Researcher: The starting design is a 66-residue minibinder against a bacterial 6-phosphogluconate phosphatase.

The target sequence is MIDRCLIFDLDGTLVDSEPLCSQAFLDLLPEINLPLSELMKRFRGRKLSGILADIESILERSLPDSFERDYRARVDQLFKTELEAFPGVIAALSEISAPMCIASSGPKAKIESALEKTGLKSFFGSRIFSSYEAGIWKPDPGLFLHAAQVMQFSPERCVVVEDSEVGICAAKTAGMSVLMFCDQPDHEATAETFGSYRQLPRVLSSMPSKP

The binder sequence is DDDDDEKSALWLRLYLLSQLPNSPRVRRRKRRVIRRLMRFYRDDPEKRELYRDQFRRRFGIDDDFD

Backbone model:
Amino acid sequence: MIDRCLIFDLDGTLVDSEPLCSQAFLDLLPEINLPLSELMKRFRGRKLSGILADIESILERSLPDSFERDYRARVDQLFKTELEAFPGVIAALSEISAPMCIASSGPKAKIESALEKTGLKSFFGSRIFSSYEAGIWKPDPGLFLHAAQVMQFSPERCVVVEDSEVGICAAKTAGMSVLMFCDQPDHEATAETFGSYRQLPRVLSSMPSKP
Amino acid sequence: DDDDDEKSALWLRLYLLSQLPNSPRVRRRKRRVIRRLMRFYRDDPEKRELYRDQFRRRFGIDDDFD
Repeated sequence: MIDRCLIFDLDGTLVDSEPLCSQAFLDLLPEINLPLSELMKRFRGRKLSGILADIESILERSLPDSFERDYRARVDQLFKTELEAFPGVIAALSEISAPMCIASSGPKAKIESALEKTGLKSFFGSRIFSSYEAGIWKPDPGLFLHAAQVMQFSPERCVVVEDSEVGICAAKTAGMSVLMFCDQPDHEATAETFGSYRQLPRVLSSMPSKP
Repeated sequence: DDDDDEKSALWLRLYLLSQLPNSPRVRRRKRRVIRRLMRFYRDDPEKRELYRDQFRRRFGIDDDFD
């Protein structure tokens, strides 16, 4: 544990941003007659352009040319007022003494804003690695490899905490251990998955040490 | 972009192949995927060197890819 580096994804892993991204669609398009949970299921892991095409099909009309801009502005507004860390994140990170950093697909300024807003910045300081600055996006392993290099850990000493298939792919291809966060009630934690941040310190302590 | 989508699919395919027992057939398929990935990085010598080392270390594949 002490000789390991933790590399955290941000969105969907530390901060609960996906419901807000889906809520922004409902805010701008109240004629969508679907529950938030259904939108989240339909849109998980998809590019915005594909999501917009699906919405146009549901509504049987084109969206205005300005819609993407308006959507991103609404998401930014929701993040400013409603973005939260998943329950138990602050307590879990406070119990962990290992070096930790962020590796995220978002622009660095947005990562920093999210960390400030959710009270997580002090755990990570300047140890933030952005795909936009590195020019490397998941599932390419390069972002995690870059983070490990700067943190001065070999990949075998790194544990990636992720919620996404592309992130898990990147971490495994980099030769790193991965813990998958599954935000689901009653998820039983394993050596590879956990469902609540209350479980994270115990799961990390139970992971096998490898030379 | 179409190149970014193909790269992502190839990285995912390599990951999925790595979950299988490393039979000669699986190893040949890994080599094909790696060859295609290395072509995308042919103009980036730093990434080529990084990924060549990772392919050798992670998968035991040290082929010379063009």

How does it sit?

Modeller: All structures and binding outcomes here are computational estimates, and none has been measured. Binder helices 1 and 3 do most of the touching. On helix 1, D5 pairs with target K47, S8 meets target P139, and W11 lies across target P139, D140, P141 and T173. Binder L12 and Y15 cover target C169, with Y15 also reaching target K172.

Binder Y41, on helix 2, and Y51, on helix 3, hydrogen-bond to target D140. Along helix 3, L50, Y51 and Q54 surround target L145, while the binder's own K47, Q54 and R58 bond to the target backbone at G135, A174 and K172, respectively.

Researcher: Should I expect the binder mutation D5S to boost binding?

Modeller: No, expect little change. Serine gives up the salt bridge to target K47 and finds no lasting partner, which suggests that this charge pair contributes little. The starting design remains the running best.

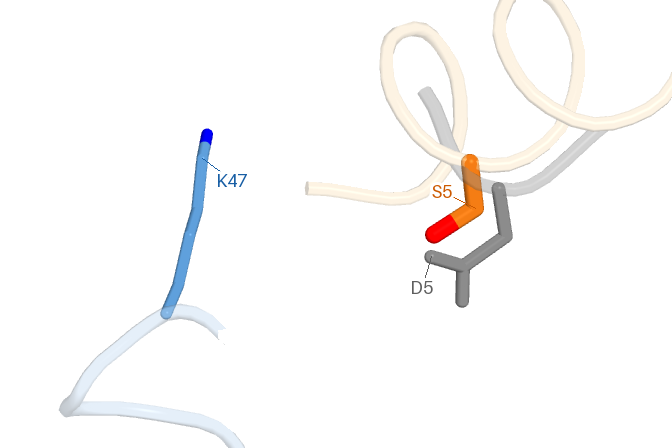
D5S beside target K47, with the old side chain gray, the new one orange and target residues blue. Throughout, dashed lines are the polar contacts of just the one model drawn; the discussion ignores those that don't recur across predictions.

Researcher: If the L12I/Y15P/K47R variant were made, would it lose grip on the target?

Modeller: No, its predicted grip stays about the same, and it is not kept. Binder I12 adds a contact with target P139, and R47 adds a salt bridge to target D140, while P15 keeps target C169 but loses K172. Gains and losses may cancel.

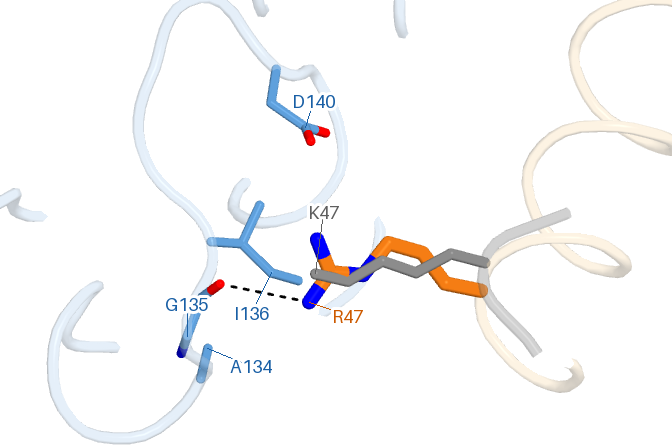
Binder K47R with target A134, G135, I136 and D140.

Researcher: Would S8A be considered an affinity-maturing change?

Modeller: No, computed affinity stays flat, so serine remains. Alanine rests against target P139 just as serine does, implying that the hydroxyl is dispensable.

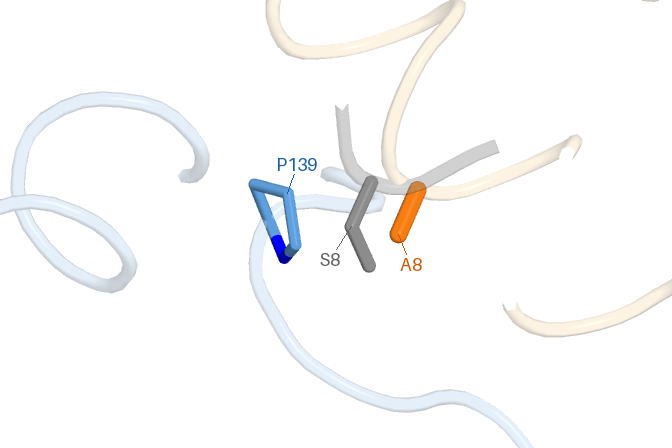
S8A beside target P139.

Researcher: Would S8I strengthen how the binder grips the target?

Modeller: No, it weakens the predicted grip. Serine fits against target P139, whereas the isoleucine variant cannot be placed reliably. Since alanine is tolerated, a bulky, branched side chain probably crowds this spot.

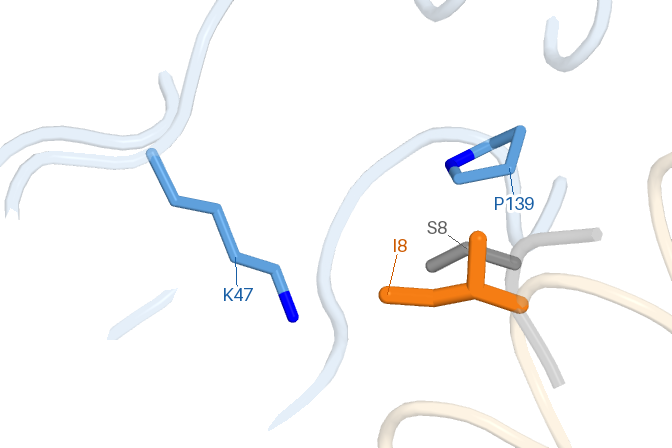
S8I with target K47 and P139.

Researcher: Should I expect D5P/S8N/Y51F to boost binding?

Modeller: No, expect a decline, with no dependable bound structure to inspect. Phenylalanine lacks the hydroxyl that binder Y51 offers target D140, proline cannot pair with target K47, and asparagine adds bulk beside target P139. Their effects cannot be separated.

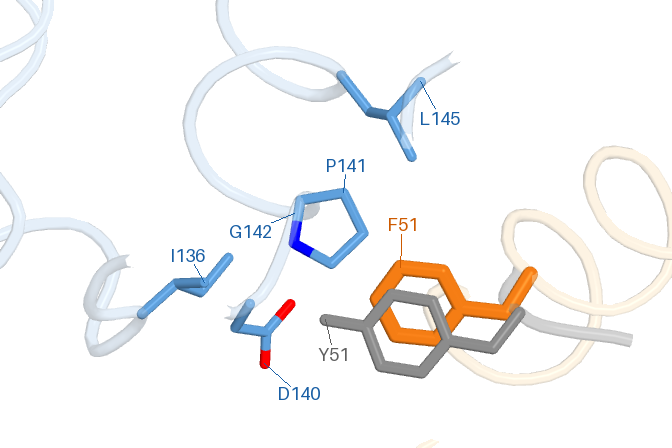
Y51F with target I136, D140, P141, G142 and L145.

Researcher: If D5G/L50K/R58P were made, would it lose grip?

Modeller: Yes, its modelled grip loosens, and its placement becomes uncertain. Lysine puts charge where binder L50 meets the nonpolar target L145. Proline removes the arginine that bonds to target K172 and may distort helix 3, while glycine forfeits the bridge to target K47. Any of these could contribute.

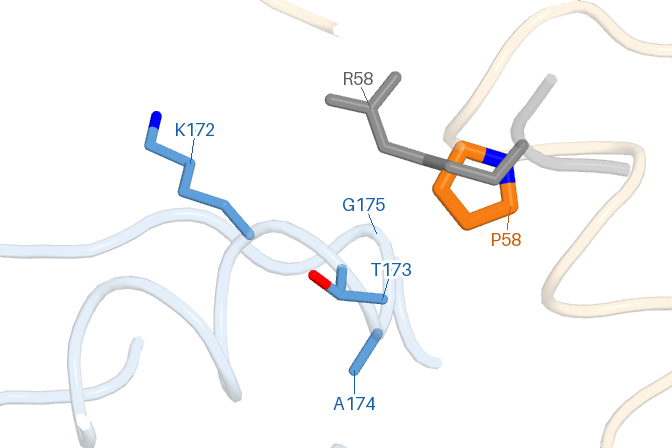
R58P, laid onto the earlier design's pose, with target K172, T173, A174 and G175.

Researcher: Would Q54F count as an affinity-maturing change?

Modeller: Yes, predicted affinity rises greatly. Glutamine touches target L145 and bonds to the backbone of target A174. Phenylalanine gives up that bond but nestles among target P141, L145, T173 and A174, so this patch seems to reward hydrophobic coverage. Elsewhere, binder K47 gains a backbone bond to target A134, and binder L50 leaves target L145. This variant becomes the running best.

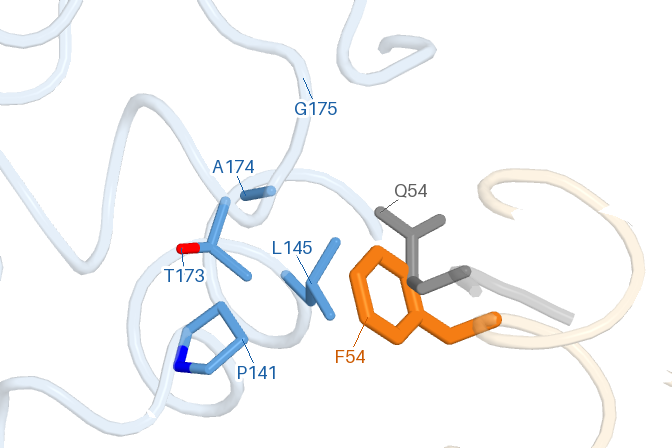
Q54F with target P141, L145, T173, A174 and G175.

Researcher: On that background, would W11R/F54Y/R58S strengthen the grip?

Modeller: No, the predicted grip is far weaker, and no convincing complex emerges. Arginine replaces the broad ring covering target P139 through P141, tyrosine brings a hydroxyl to the patch around target L145, and serine is probably too short to reach the target backbone at K172 and T173. No single mutation can be blamed.

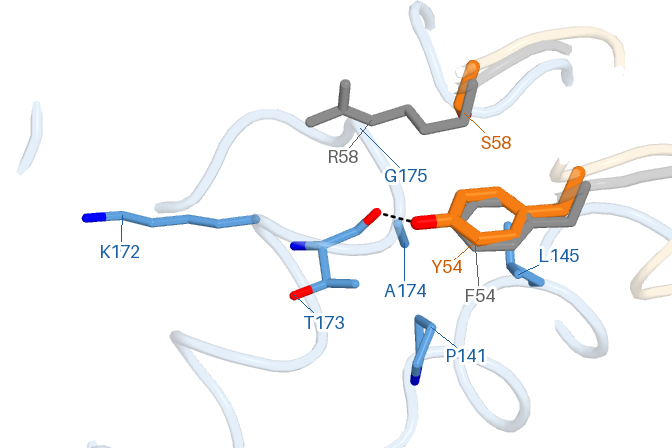
F54Y/R58S with target P141, L145, K172, T173, A174 and G175.

Researcher: Should I expect a boost from Y51I/R58V/F59Y?

Modeller: No, expect a steep decline. The binding arrangement is unresolved, but isoleucine cannot reproduce the tyrosine's hydrogen bond to target D140, nor valine the arginine's bonds to the target backbone. Binder F59 only grazes target T173, and the effect of adding a hydroxyl there is unclear.

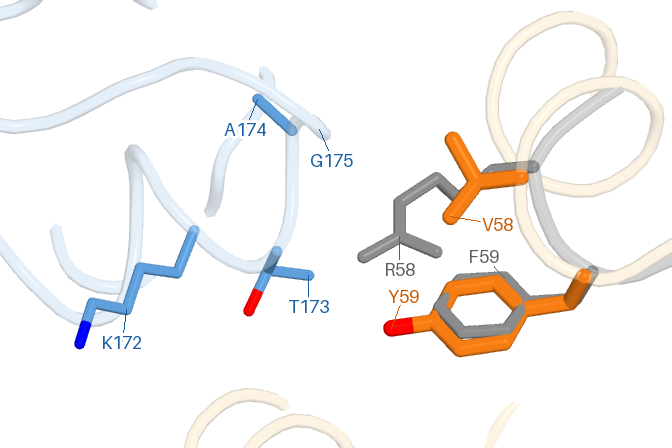
R58V/F59Y with target K172, T173, A174 and G175.

Researcher: If Y51R were made alone, would the binder lose grip?

Modeller: Yes, its computed grip loosens sharply. Tyrosine bonds to target D140 and lies against target G142. Arginine makes a salt bridge with D140 but loses the G142 contact. Glycine leaves backbone exposed for a flat ring to cover, and matching the nearby charge apparently cannot replace that fit.

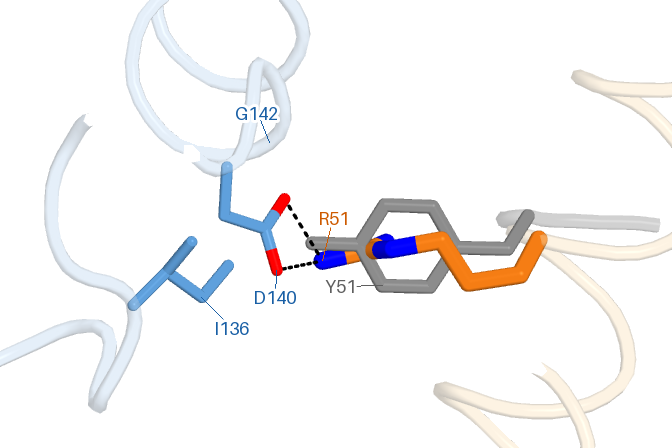
Y51R with target I136, D140 and G142.

Researcher: Would Y15H/F54L/D63E be considered affinity-maturing?

Modeller: No, predicted affinity is roughly level, so the Q54F design remains the running best. Histidine preserves the contacts with target C169 and K172, and binder loop position 63 has no stable partner either way. Leucine retains target L145 and A174 but not P141 or T173. Binder L50 returns to target L145, while backbone bonds to target A134 and T173 disappear. A smaller hydrophobe thus seems workable at 54, at least in this combination.

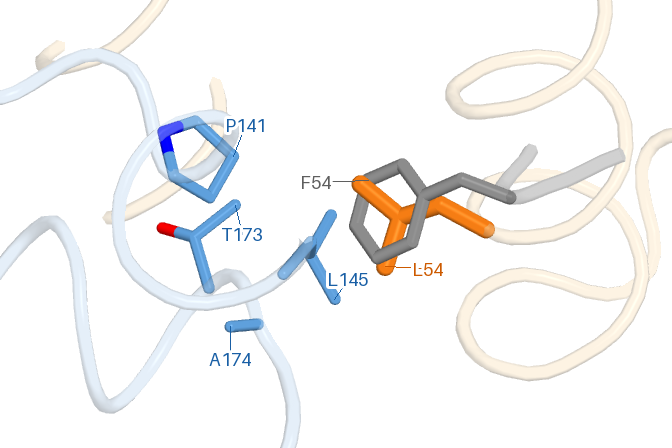
F54L with target P141, L145, T173 and A174.

Researcher: Would binder K47R by itself strengthen the grip?

Modeller: No, it weakens the modelled grip. Like lysine, arginine bonds to the target backbone at A134 and G135 and leans on target I136, so the contacts do not explain the decline. The salt bridge to target D140 from the earlier combination is absent here.

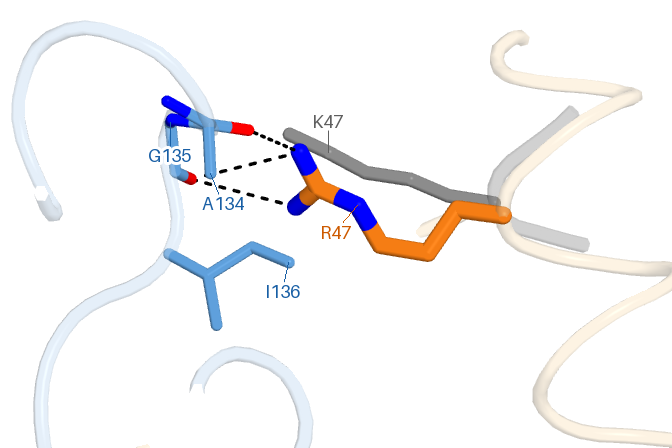
Binder K47R with target A134, G135 and I136.

Researcher: Should I expect D5R/F54K/F59Y to boost binding?

Modeller: No, expect a large drop, with no trustworthy placement. Binder D5 has no persistent contact in the running best, and F59 merely brushes target T173. Swapping the ring between target P141 and L145 for a charged lysine is a plausible cause, though it is not isolated.

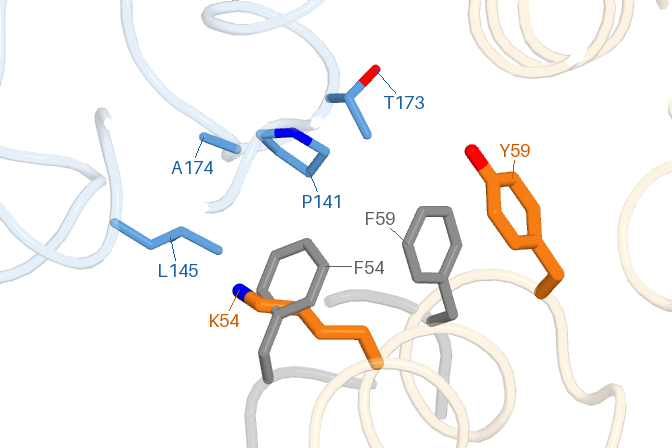
F54K/F59Y with target P141, L145, T173 and A174.

Researcher: If D1S/L12I/D43G were made, would it lose grip?

Modeller: No, its predicted grip tightens, and all three mutations join Q54F in the running best. Binder L12 hardly reaches target C169 in the Q54F design, whereas isoleucine, branching closer to the backbone, settles against target P139. Binder loop positions 1 and 43 shed negative charges without engaging the target. The new packing may help, but L12I also appears in an earlier neutral variant and cannot take the credit alone.

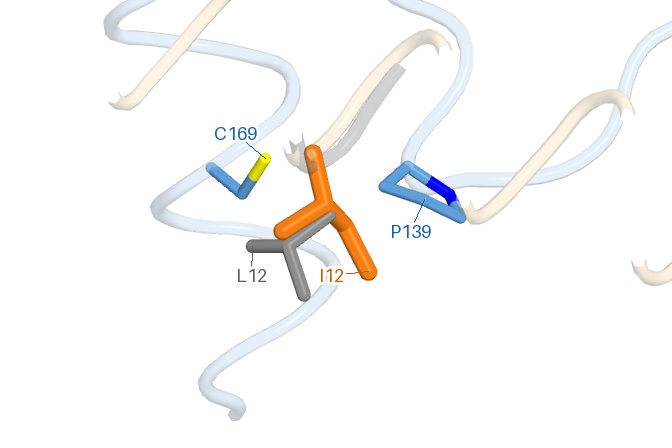
L12I with target P139 and C169.

Researcher: Would K30I be an affinity-maturing change?

Modeller: No, it erodes predicted affinity. Neither side chain at this helix 2 position holds on to the target, yet binder R58 loses its backbone bond to target K172. The effect is presumably indirect, and the contacts do not show how it arises.

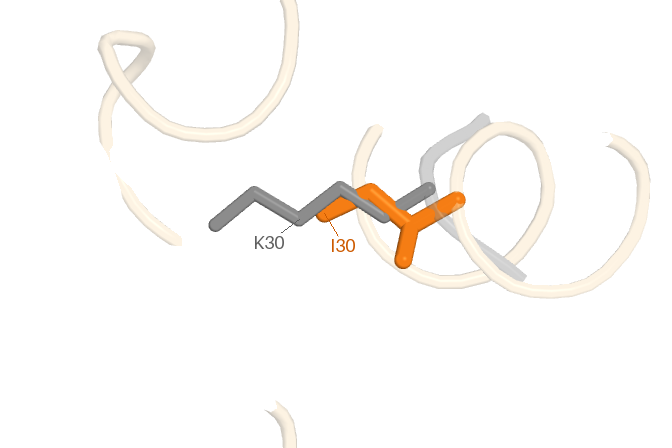
K30I, with no target residue near enough to draw.

Researcher: Would R57P strengthen the binder's grip?

Modeller: No, the computed grip weakens. Arginine only skims target P155, and proline makes no lasting contact. However, binder R58 loses both bonds to the target backbone, and F54 leaves target P141. Proline lacks the amide hydrogen that a helix relies on, so it probably disturbs helix 3. Added packing by binder L50 and Y51 around target L145 does not appear to compensate.

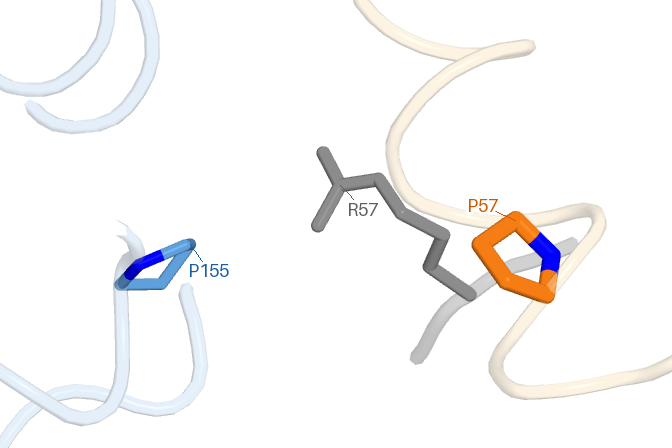
R57P beside target P155.

Researcher: Should I expect A9S/D53R/R58Y to boost binding?

Modeller: No, expect a large decline. Binder positions 9 and 53 have no stable target partners before or after. Tyrosine abandons the arginine's contacts with target K172, T173 and G175, instead touching target P155 and bonding to target E156. Binder R57 also pairs with E156, but F54 loses target P141 and T173. The new contacts seem a poor trade, although the other two mutations may contribute.

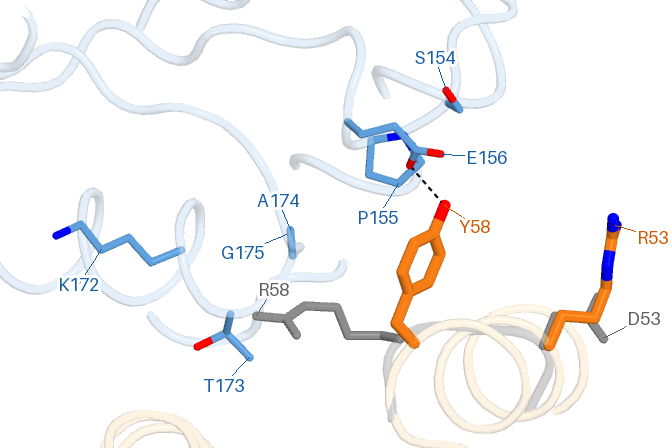
R58Y/D53R with target S154, P155, E156, K172, T173, A174 and G175.

Researcher: Which design is best overall?

Modeller: The one carrying D1S/L12I/D43G/Q54F. It is predicted to bind far better than the start, and its interface is modelled with confidence.

Its sequence is SDDDDEKSALWIRLYLLSQLPNSPRVRRRKRRVIRRLMRFYRGDPEKRELYRDFFRRRFGIDDDFD

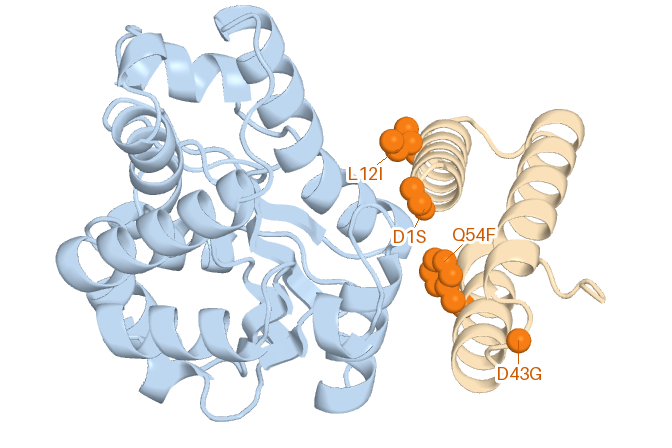
The final complex, with the target pale blue, the binder pale orange and side chains that differ from the start as orange spheres.

Researcher: What does this target want from a binder?

Modeller: The predictions most clearly favor a hydrophobic side chain at binder position 54, with phenylalanine covering target P141, L145, T173 and A174. Around it they favor tyrosine at 51, combining packing with a bond to target D140, and lysine at 47, reaching the target backbone at A134 and G135. Arginine at 58 appears to anchor the target backbone at K172 and T173, though it is never changed alone.

On helix 1, the favored design has a broad W11 ring, a small residue at 8 and isoleucine at 12, all against target P139. Binder Y15 covers target C169 and K172 but seems replaceable, as does D5. Binder Y41 supplies another bond to target D140, whose importance is untested.

The predictions argue against bulk at 8, arginine alone at 47 or 51, proline within helix 3 and, less directly, charge at 54. They also suggest that a new salt bridge need not repay lost packing, and that positions away from the interface, such as binder K30, are not automatically free to change.